# Nanobody design against a DUF2299 protein

The target is a DUF2299 domain-containing protein from Sulfolobaceae.

Target sequence: MTLDQEITEWVKELGMKVEKLEGNNFFQIKVTPPLGGPSVAILRPKMEDTYYIFTIVVDIDVETQLKVLRQIMLDLMRMNVEFFLTPQGKPDKLHLARLVFADGLTKNQMLENLTLVKNAAYLAITWLKNGEDLQ

Starting nanobody, numbered sequentially along the chain: QVKLEESGGGLVQAGGSLRLSCAASGSTLGIIEMGWFRQAPGKEREFVADIIFYNGSTYYADSVKGRFTIYRDNYKNTVYLQMNSLKPEDTAVYYCNAWILSSRQYYWGQGTQVTVSS

Predicted starting complex, target first:
Amino acid sequence: MTLDQEITEWVKELGMKVEKLEGNNFFQIKVTPPLGGPSVAILRPKMEDTYYIFTIVVDIDVETQLKVLRQIMLDLMRMNVEFFLTPQGKPDKLHLARLVFADGLTKNQMLENLTLVKNAAYLAITWLKNGEDLQ
Amino acid sequence: QVKLEESGGGLVQAGGSLRLSCAASGSTLGIIEMGWFRQAPGKEREFVADIIFYNGSTYYADSVKGRFTIYRDNYKNTVYLQMNSLKPEDTAVYYCNAWILSSRQYYWGQGTQVTVSS
């Protein structure tokens, strides 16, 4: 059984919904908690790659949400996730990501990394909602 | 250590086409994003096109939308910019960049000259 297959079975055992994502990655799925909430993409770009990318993308409007976005980024600096904005020209997406090495990966480590990315996304979404009220 | 190598620039008549390539080599663990920028003499570097490797999303500056297409090689760390219906105002040095997740930084190529004559 490949680790791609093991990850898929692990997320199903945790009660998550699994969907195949369209794209050019060798392995790519979207996993959604059973009670809803942000879905996480789990990707392995090429067959020879020995890592996964766990990621969530959040829509932003830099022109109207700059102050809130700055606060989100300050909070994210304290969390163990990578974050960046796209596109480089006129950003409208905030990406939250973890690079997860395949070697020795356990079900508990997979869940821990899913939780880190999901919690970072929840923090960002909550700020975007509450920040609108404060502006 | 990451190295980006652009190619495909040159001189072309207005209305013509060129395809630029950018190949990433070295410590390229976790390429997330590759894009193209351009800089005309005396102007600031401006965004042209972007592709997000892990979901395939593409983005374009308004000035090139519909004329330029960014795409990646499915098997290599290489991105292409197909430039059609070229105009003299597209004349610039074109730079490729890449965001590498493991090193948390952008890397830039040396640039390739595109000259569009009237």
């Amino acid at each position: 059984m490949t680790l791609d297959q093991e990850i898929t079975e692990w997320v199903k055992e945790l009660g998550m919904k699994v969907e195949k994502l369209e794209g050019n990655n060798f392995f790519q799925i979207k996993v959604t908690p059973p009670l809803g909430g942000p879905s996480v993409a789990i990707l392995r770009p090429k067959m020879e790659d020995t890592y996964y990318i766990f990621t969530i993308v959040v829509d932003i409007d830099v022109e109207t949400q700059l102050k809130v976005l700055r606060q989100i980024m300050l909070d994210l600096m304290r969390m163990n996730v990578e974050f960046f904005l796209t596109p480089q020209g006129k950003p409208d997406k905030l990406h939250l990501a973890r690079l997860v090495f395949a070697d020795g990966l356990t079900k508990n480590q997979m869940l821990e990394n899913l939780t880190l990315v999901k919690n970072a996304a929840y923090l960002a979404i909550t700020w975007l909602k509450n920040g609108e009220d404060l502006q | 250590q990451v190295k980006l190598e652009e190619s495909g620039g040159g001189l072309v008549q207005a209305g013509g086409s060129l395809r630029l390539s950018c190949a990433a080599s070295g410590s390229t663990l976790g390429i997330i994003e590759m894009g193209w920028f351009r800089q005309a003499p005396g102007k600031e570097r401006e965004f042209v096109a972007d592709i997000i490797f892990y979901n395939g999303s593409t983005y374009y500056a308004d000035s090139v939308k519909g004329r330029f297409t960014i795409y990646r090689d499915n098997y290599k760390n290489t991105v292409y910019l197909q430039m059609n219906s070229l105009k003299p105002e597209d004349t610039a040095v074109y730079y490729c960049n890449a965001w590498i997740l493991s090193s948390r930084q952008y890397y830039w190529g040396q640039g390739t000259q595109v000259t569009v004559s009237s």

Every structure and binding effect described here is a prediction, and nothing has been measured.

## 1. What does Y106N do in CDR3?

Y106N underperforms the starting design in silico. The binder's Tyr106 rests against Gln88 in a target loop, whereas with asparagine the complex cannot be placed reliably. A short amide probably cannot supply the broad surface that the ring offers Gln88.

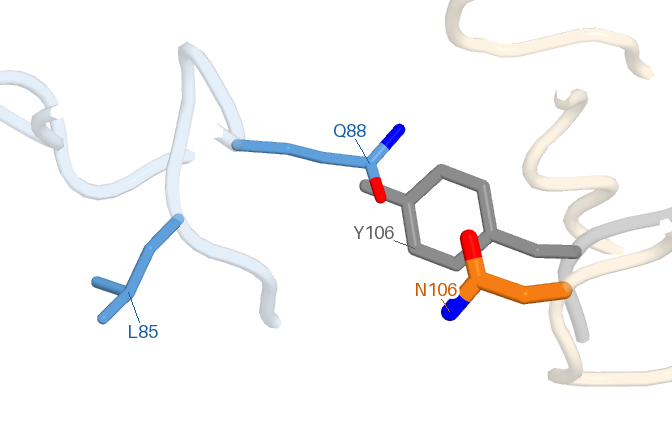
Y106N near target Leu85 and Gln88, with the old side chain in gray, the new one in orange and target residues in blue. In every panel, a dashed line is a polar contact in that particular model; the description keeps to bonds found in a majority of the models.

## 2. How does Y59W fare in CDR2?

Y59W ranks about level with the starting design, which remains the running best. Tyrosine and tryptophan both lie against the target's Pro87. Aromatic faces suit proline rings, and the larger one apparently adds nothing useful.

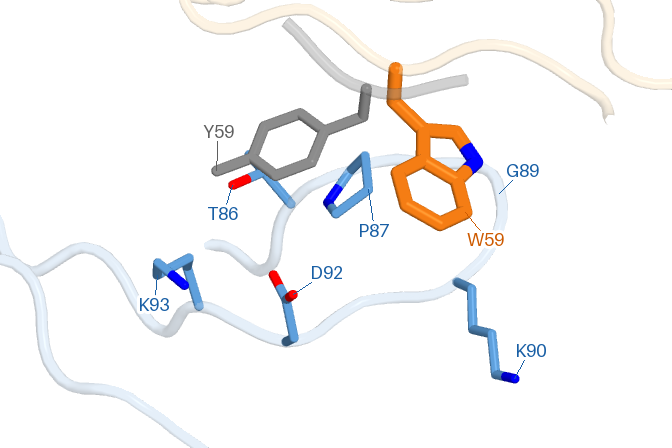
Y59W with target residues including Thr86, Pro87 and Gly89.

## 3. What happens with G35H in CDR1?

G35H ranks far worse and is dropped. The binder's Gly35 only grazes target Gln88, and histidine leaves the binding arrangement uncertain. Glycine has no side chain, so a ring here may fill space that Gln88 needs.

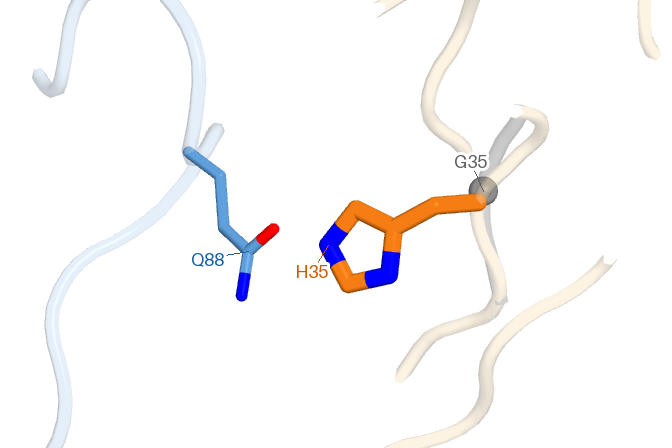
G35H beside target Gln88.

## 4. What about G35R at the same position?

G35R is expected to reduce affinity greatly. Glycine's faint contact with target Gln88 again gives way to a complex that cannot be modelled with confidence. Arginine is more flexible than histidine, but both are bulky, which suggests a shortage of room.

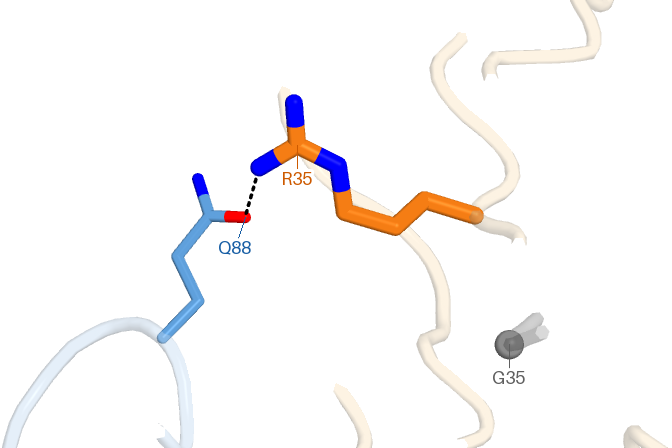
G35R beside target Gln88.

## 5. Where does N55Y in CDR2 rank?

N55Y outperforms the starting design in silico and becomes the running best. The binder's Asn55 hardly reaches target Asn25, while Tyr55 settles against His95 on a target strand. The neighbouring binder residue, Tyr54, gives up its own packing on His95. The new ring may be better placed to cover this surface.

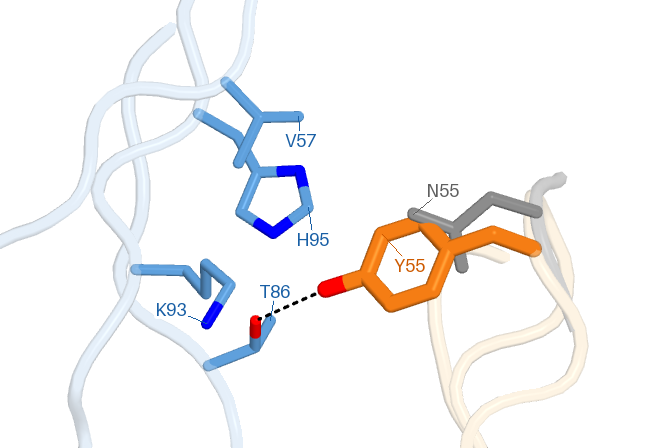
N55Y with target Val57, Thr86, Lys93 and His95.

## 6. What follows from Y54D next door?

Y54D is expected to enhance affinity, so it joins N55Y in the running best. Aspartate keeps the backbone hydrogen bond to target Asn25 but loses tyrosine's packing on Leu43.

Elsewhere, the binder's Leu29 gains contact with target Leu99, its Ile32 with target Ile53, and its Phe53 forms a backbone hydrogen bond to Asn25. Removing a bulky ring may let CDR1 and CDR2 seat more closely. Nothing in the contacts points to a role for the new charge.

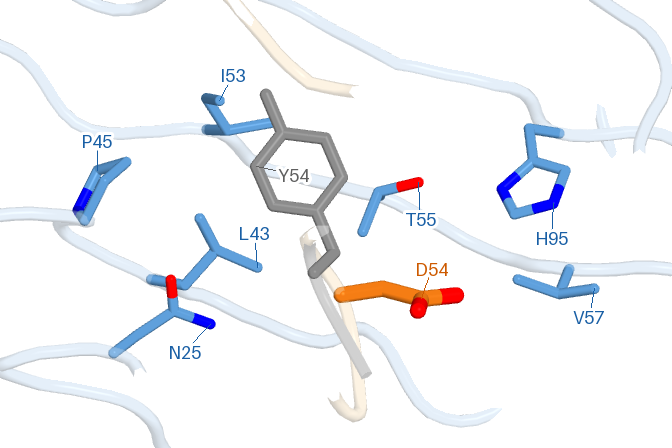
Y54D with target residues including Asn25, Leu43 and His95.

## 7. How does E33L in CDR1 compare?

E33L ranks worse than the running best and is not kept. The binder's Glu33 lies against target Gln88, and leucine extends that contact to Phe84 and Thr86. However, the binder's Asp50 loses both a hydrogen bond to Gln88 and its packing there. The added hydrophobic contact seems not to pay for disturbing the polar surroundings of Gln88.

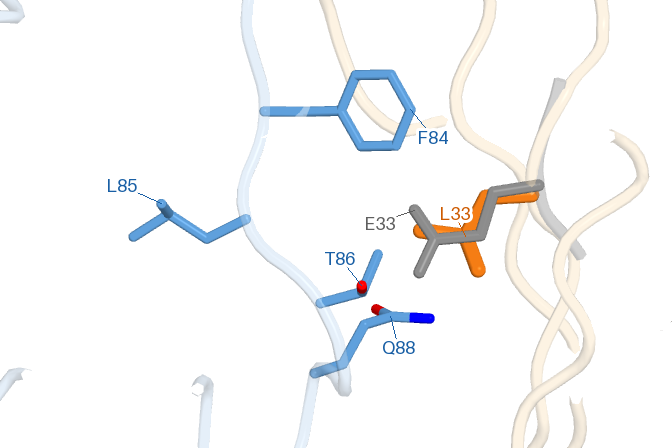
E33L with target Phe84, Leu85, Thr86 and Gln88.

## 8. What does Y106N do alongside the CDR2 replacements?

Here Y106N underperforms the running best by a wide margin in silico. Once more, exchanging the ring that covers target Gln88 for asparagine leaves no dependable model of the complex. The CDR2 replacements evidently do not make Tyr106 dispensable.

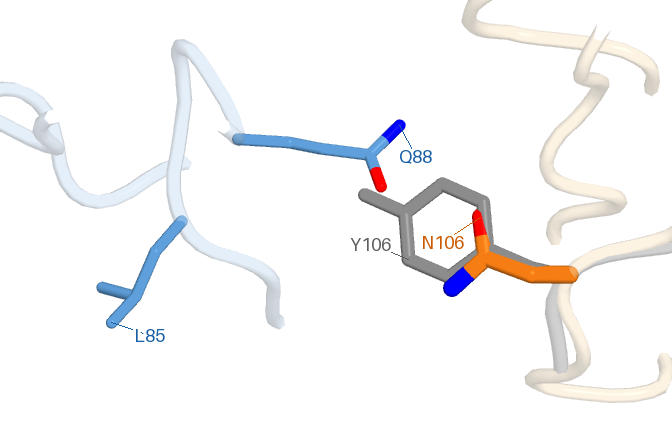
Y106N near target Leu85 and Gln88.

## 9. What is the effect of L29F in CDR1?

L29F is expected to leave affinity about unchanged, and leucine stays. Either side chain sits against the target's Tyr51, Leu99 and Phe101. This hydrophobic patch appears to accept a ring without rewarding it.

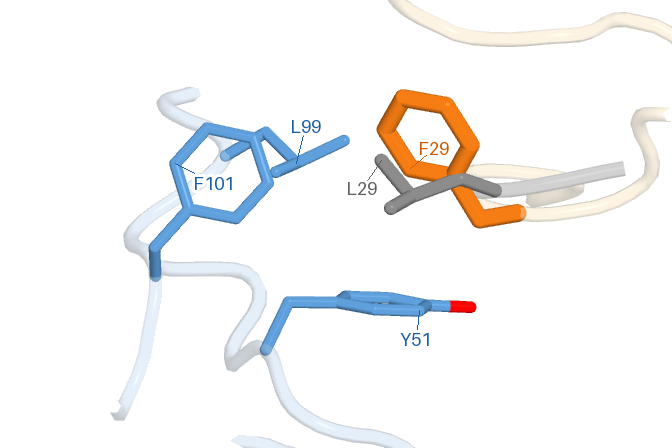
L29F with target Tyr51, Leu99 and Phe101.

## 10. How does I52L fare in CDR2?

I52L ranks far worse and is set aside. Leucine touches target Thr86 just as isoleucine does, and the binder's Tyr55 even gains contact with target Ala41, so the contacts do not explain the drop. One possibility is shape: isoleucine branches at the beta carbon, next to the backbone, while leucine branches farther out.

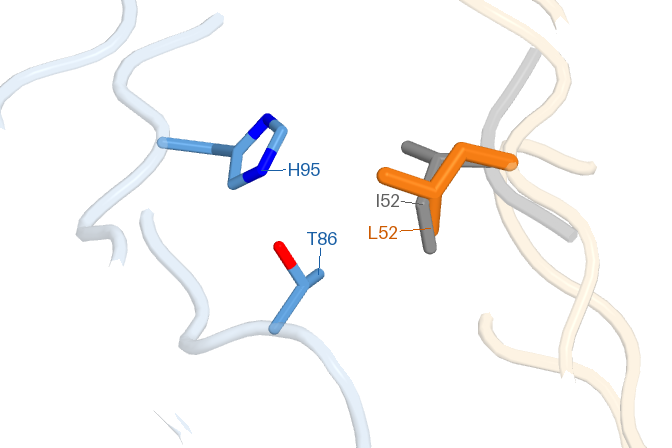
I52L with target Thr86 and His95.

## 11. What happens with F53W in CDR2?

A large reduction in affinity is expected from F53W, so phenylalanine stays. The binder's Phe53 makes a backbone hydrogen bond to target Asn25, but tryptophan holds no consistent contact with the target.

The losses spread: the binder's Leu29 parts from target Leu99, its Ile32 from Ile53, and its Asn74 from Asn24. The larger ring probably shifts the loops, undoing the contacts that arrived with Y54D.

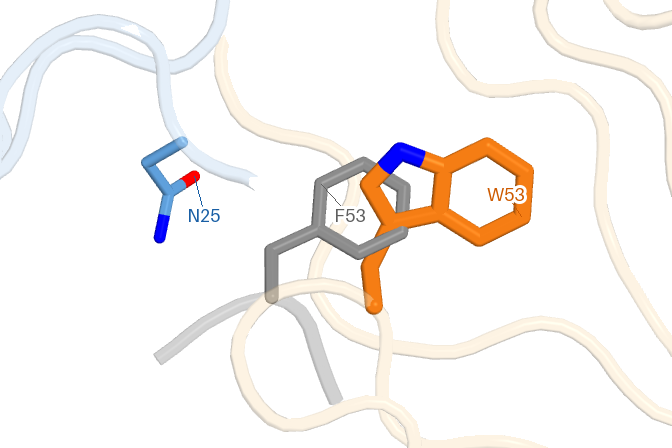
F53W near target Asn25.

## 12. How does G35R behave in the current design?

G35R underperforms the running best severely in silico and is again discarded. Glycine just brushes target Gln88, and with arginine the prediction settles on no trustworthy arrangement. Crowding remains the likely reason, with or without the CDR2 replacements.

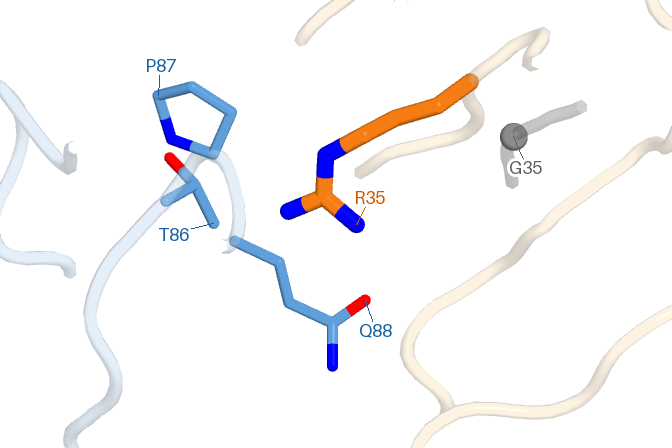
G35R with target Thr86, Pro87 and Gln88.

## 13. Where does L29I in CDR1 rank?

L29I ranks better and enters the running best, alongside Y54D and N55Y. Isoleucine meets the same target residues as leucine, namely Tyr51, Leu99 and Phe101, while the binder's Asp50 loses its packing on Pro87. These contacts do not account for the gain. Beta branching may fit the patch more snugly or steady CDR1.

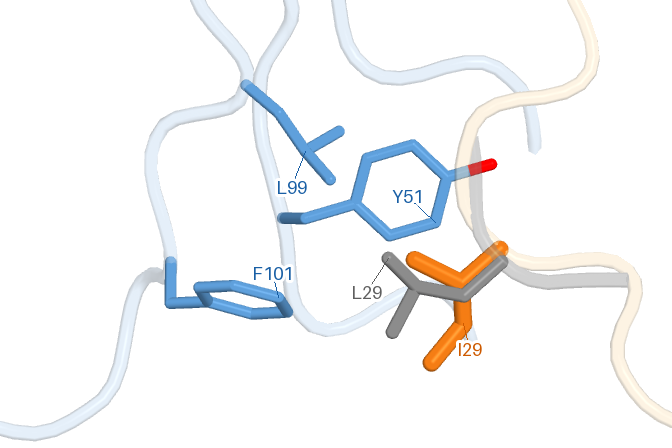
L29I with target Tyr51, Leu99 and Phe101.

## 14. What does I52V do in CDR2?

I52V performs about as well as the running best in silico, and isoleucine is retained. Valine preserves the contact with target Thr86 despite being a carbon smaller. Since valine shares isoleucine's beta branch and leucine does not, branching seems to matter more here than size.

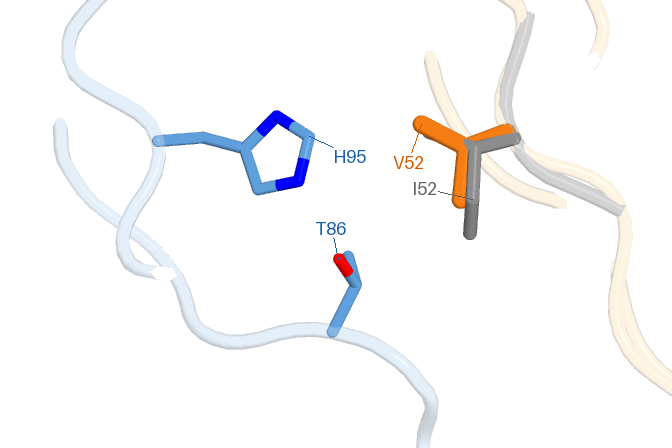
I52V with target Thr86 and His95.

## 15. What does E33L do alongside L29I?

E33L is again expected to reduce affinity, and glutamate stays. Leucine adds target Phe84 and Thr86 to the existing Gln88 contact, and the binder's Ile52 picks up target His95. The binder's Asp50 loses its packing on Gln88, though no hydrogen bond is lost this time. That loosened packing is common to both E33L candidates, suggesting that glutamate helps keep Gln88 and Asp50 together.

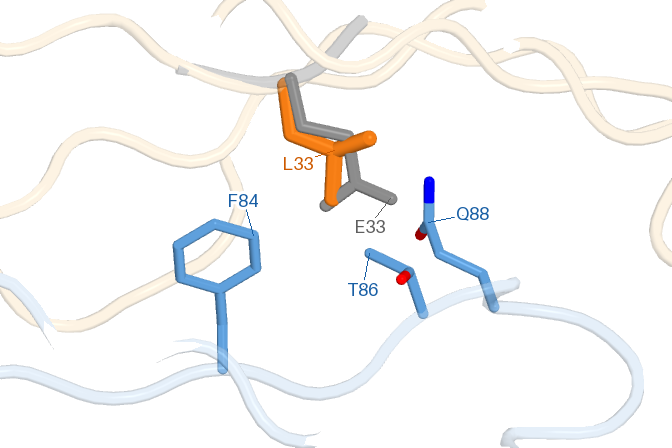
E33L with target Phe84, Thr86 and Gln88.

## What does this target want from a binder?

The best design overall is candidate 13, which carries L29I, Y54D and N55Y. It ranks far better than the starting design, and its interface is predicted with confidence.

Its sequence: QVKLEESGGGLVQAGGSLRLSCAASGSTIGIIEMGWFRQAPGKEREFVADIIFDYGSTYYADSVKGRFTIYRDNYKNTVYLQMNSLKPEDTAVYYCNAWILSSRQYYWGQGTQVTVSS

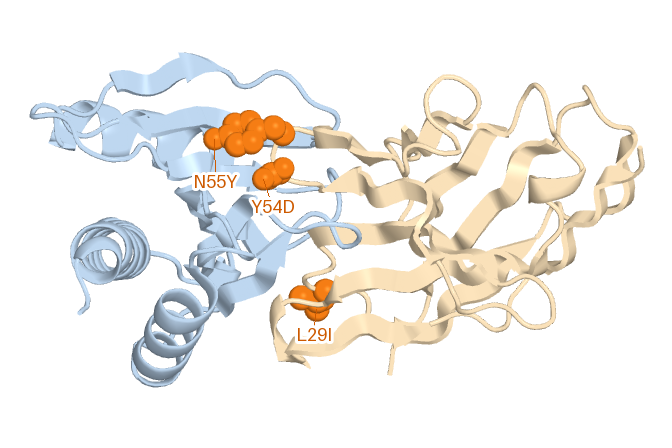
The final complex, with the target in pale blue, the binder in pale orange and the side chains that differ from the start as orange spheres.

The predictions favor a close enclosure around target Gln88. The binder's Asp50 and Asn97 hydrogen bond to it, while Glu33, Phe37, Phe47 and Tyr106 pack around it, and Gly35 appears to leave the necessary room. Nearby, target Pro87 accepts tyrosine or tryptophan at binder position 59, and Thr86 is best served by beta-branched isoleucine or valine at 52.

On the target's strands, the predictions favor hydrophobic partners. Isoleucine is the best residue tried at binder position 29, against Tyr51, Leu99 and Phe101. The binder's Ile32, Trp99 and Leu101 cover target Phe84, and its Arg104 forms a salt bridge with Glu82, although these positions are untested.

Around target Asn25, the preferred CDR2 has Phe53 and Asp54, both hydrogen bonding through the backbone, followed by Tyr55. In the final model that tyrosine lies against target Leu21 rather than His95, so its exact partner is uncertain.

The predictions argue against bulk at binder position 35, asparagine in place of the ring at 106, tryptophan at 53, and leucine at 33 or 52. Extra contacts alone are a poor guide, especially when they disturb the residues that hold target Gln88.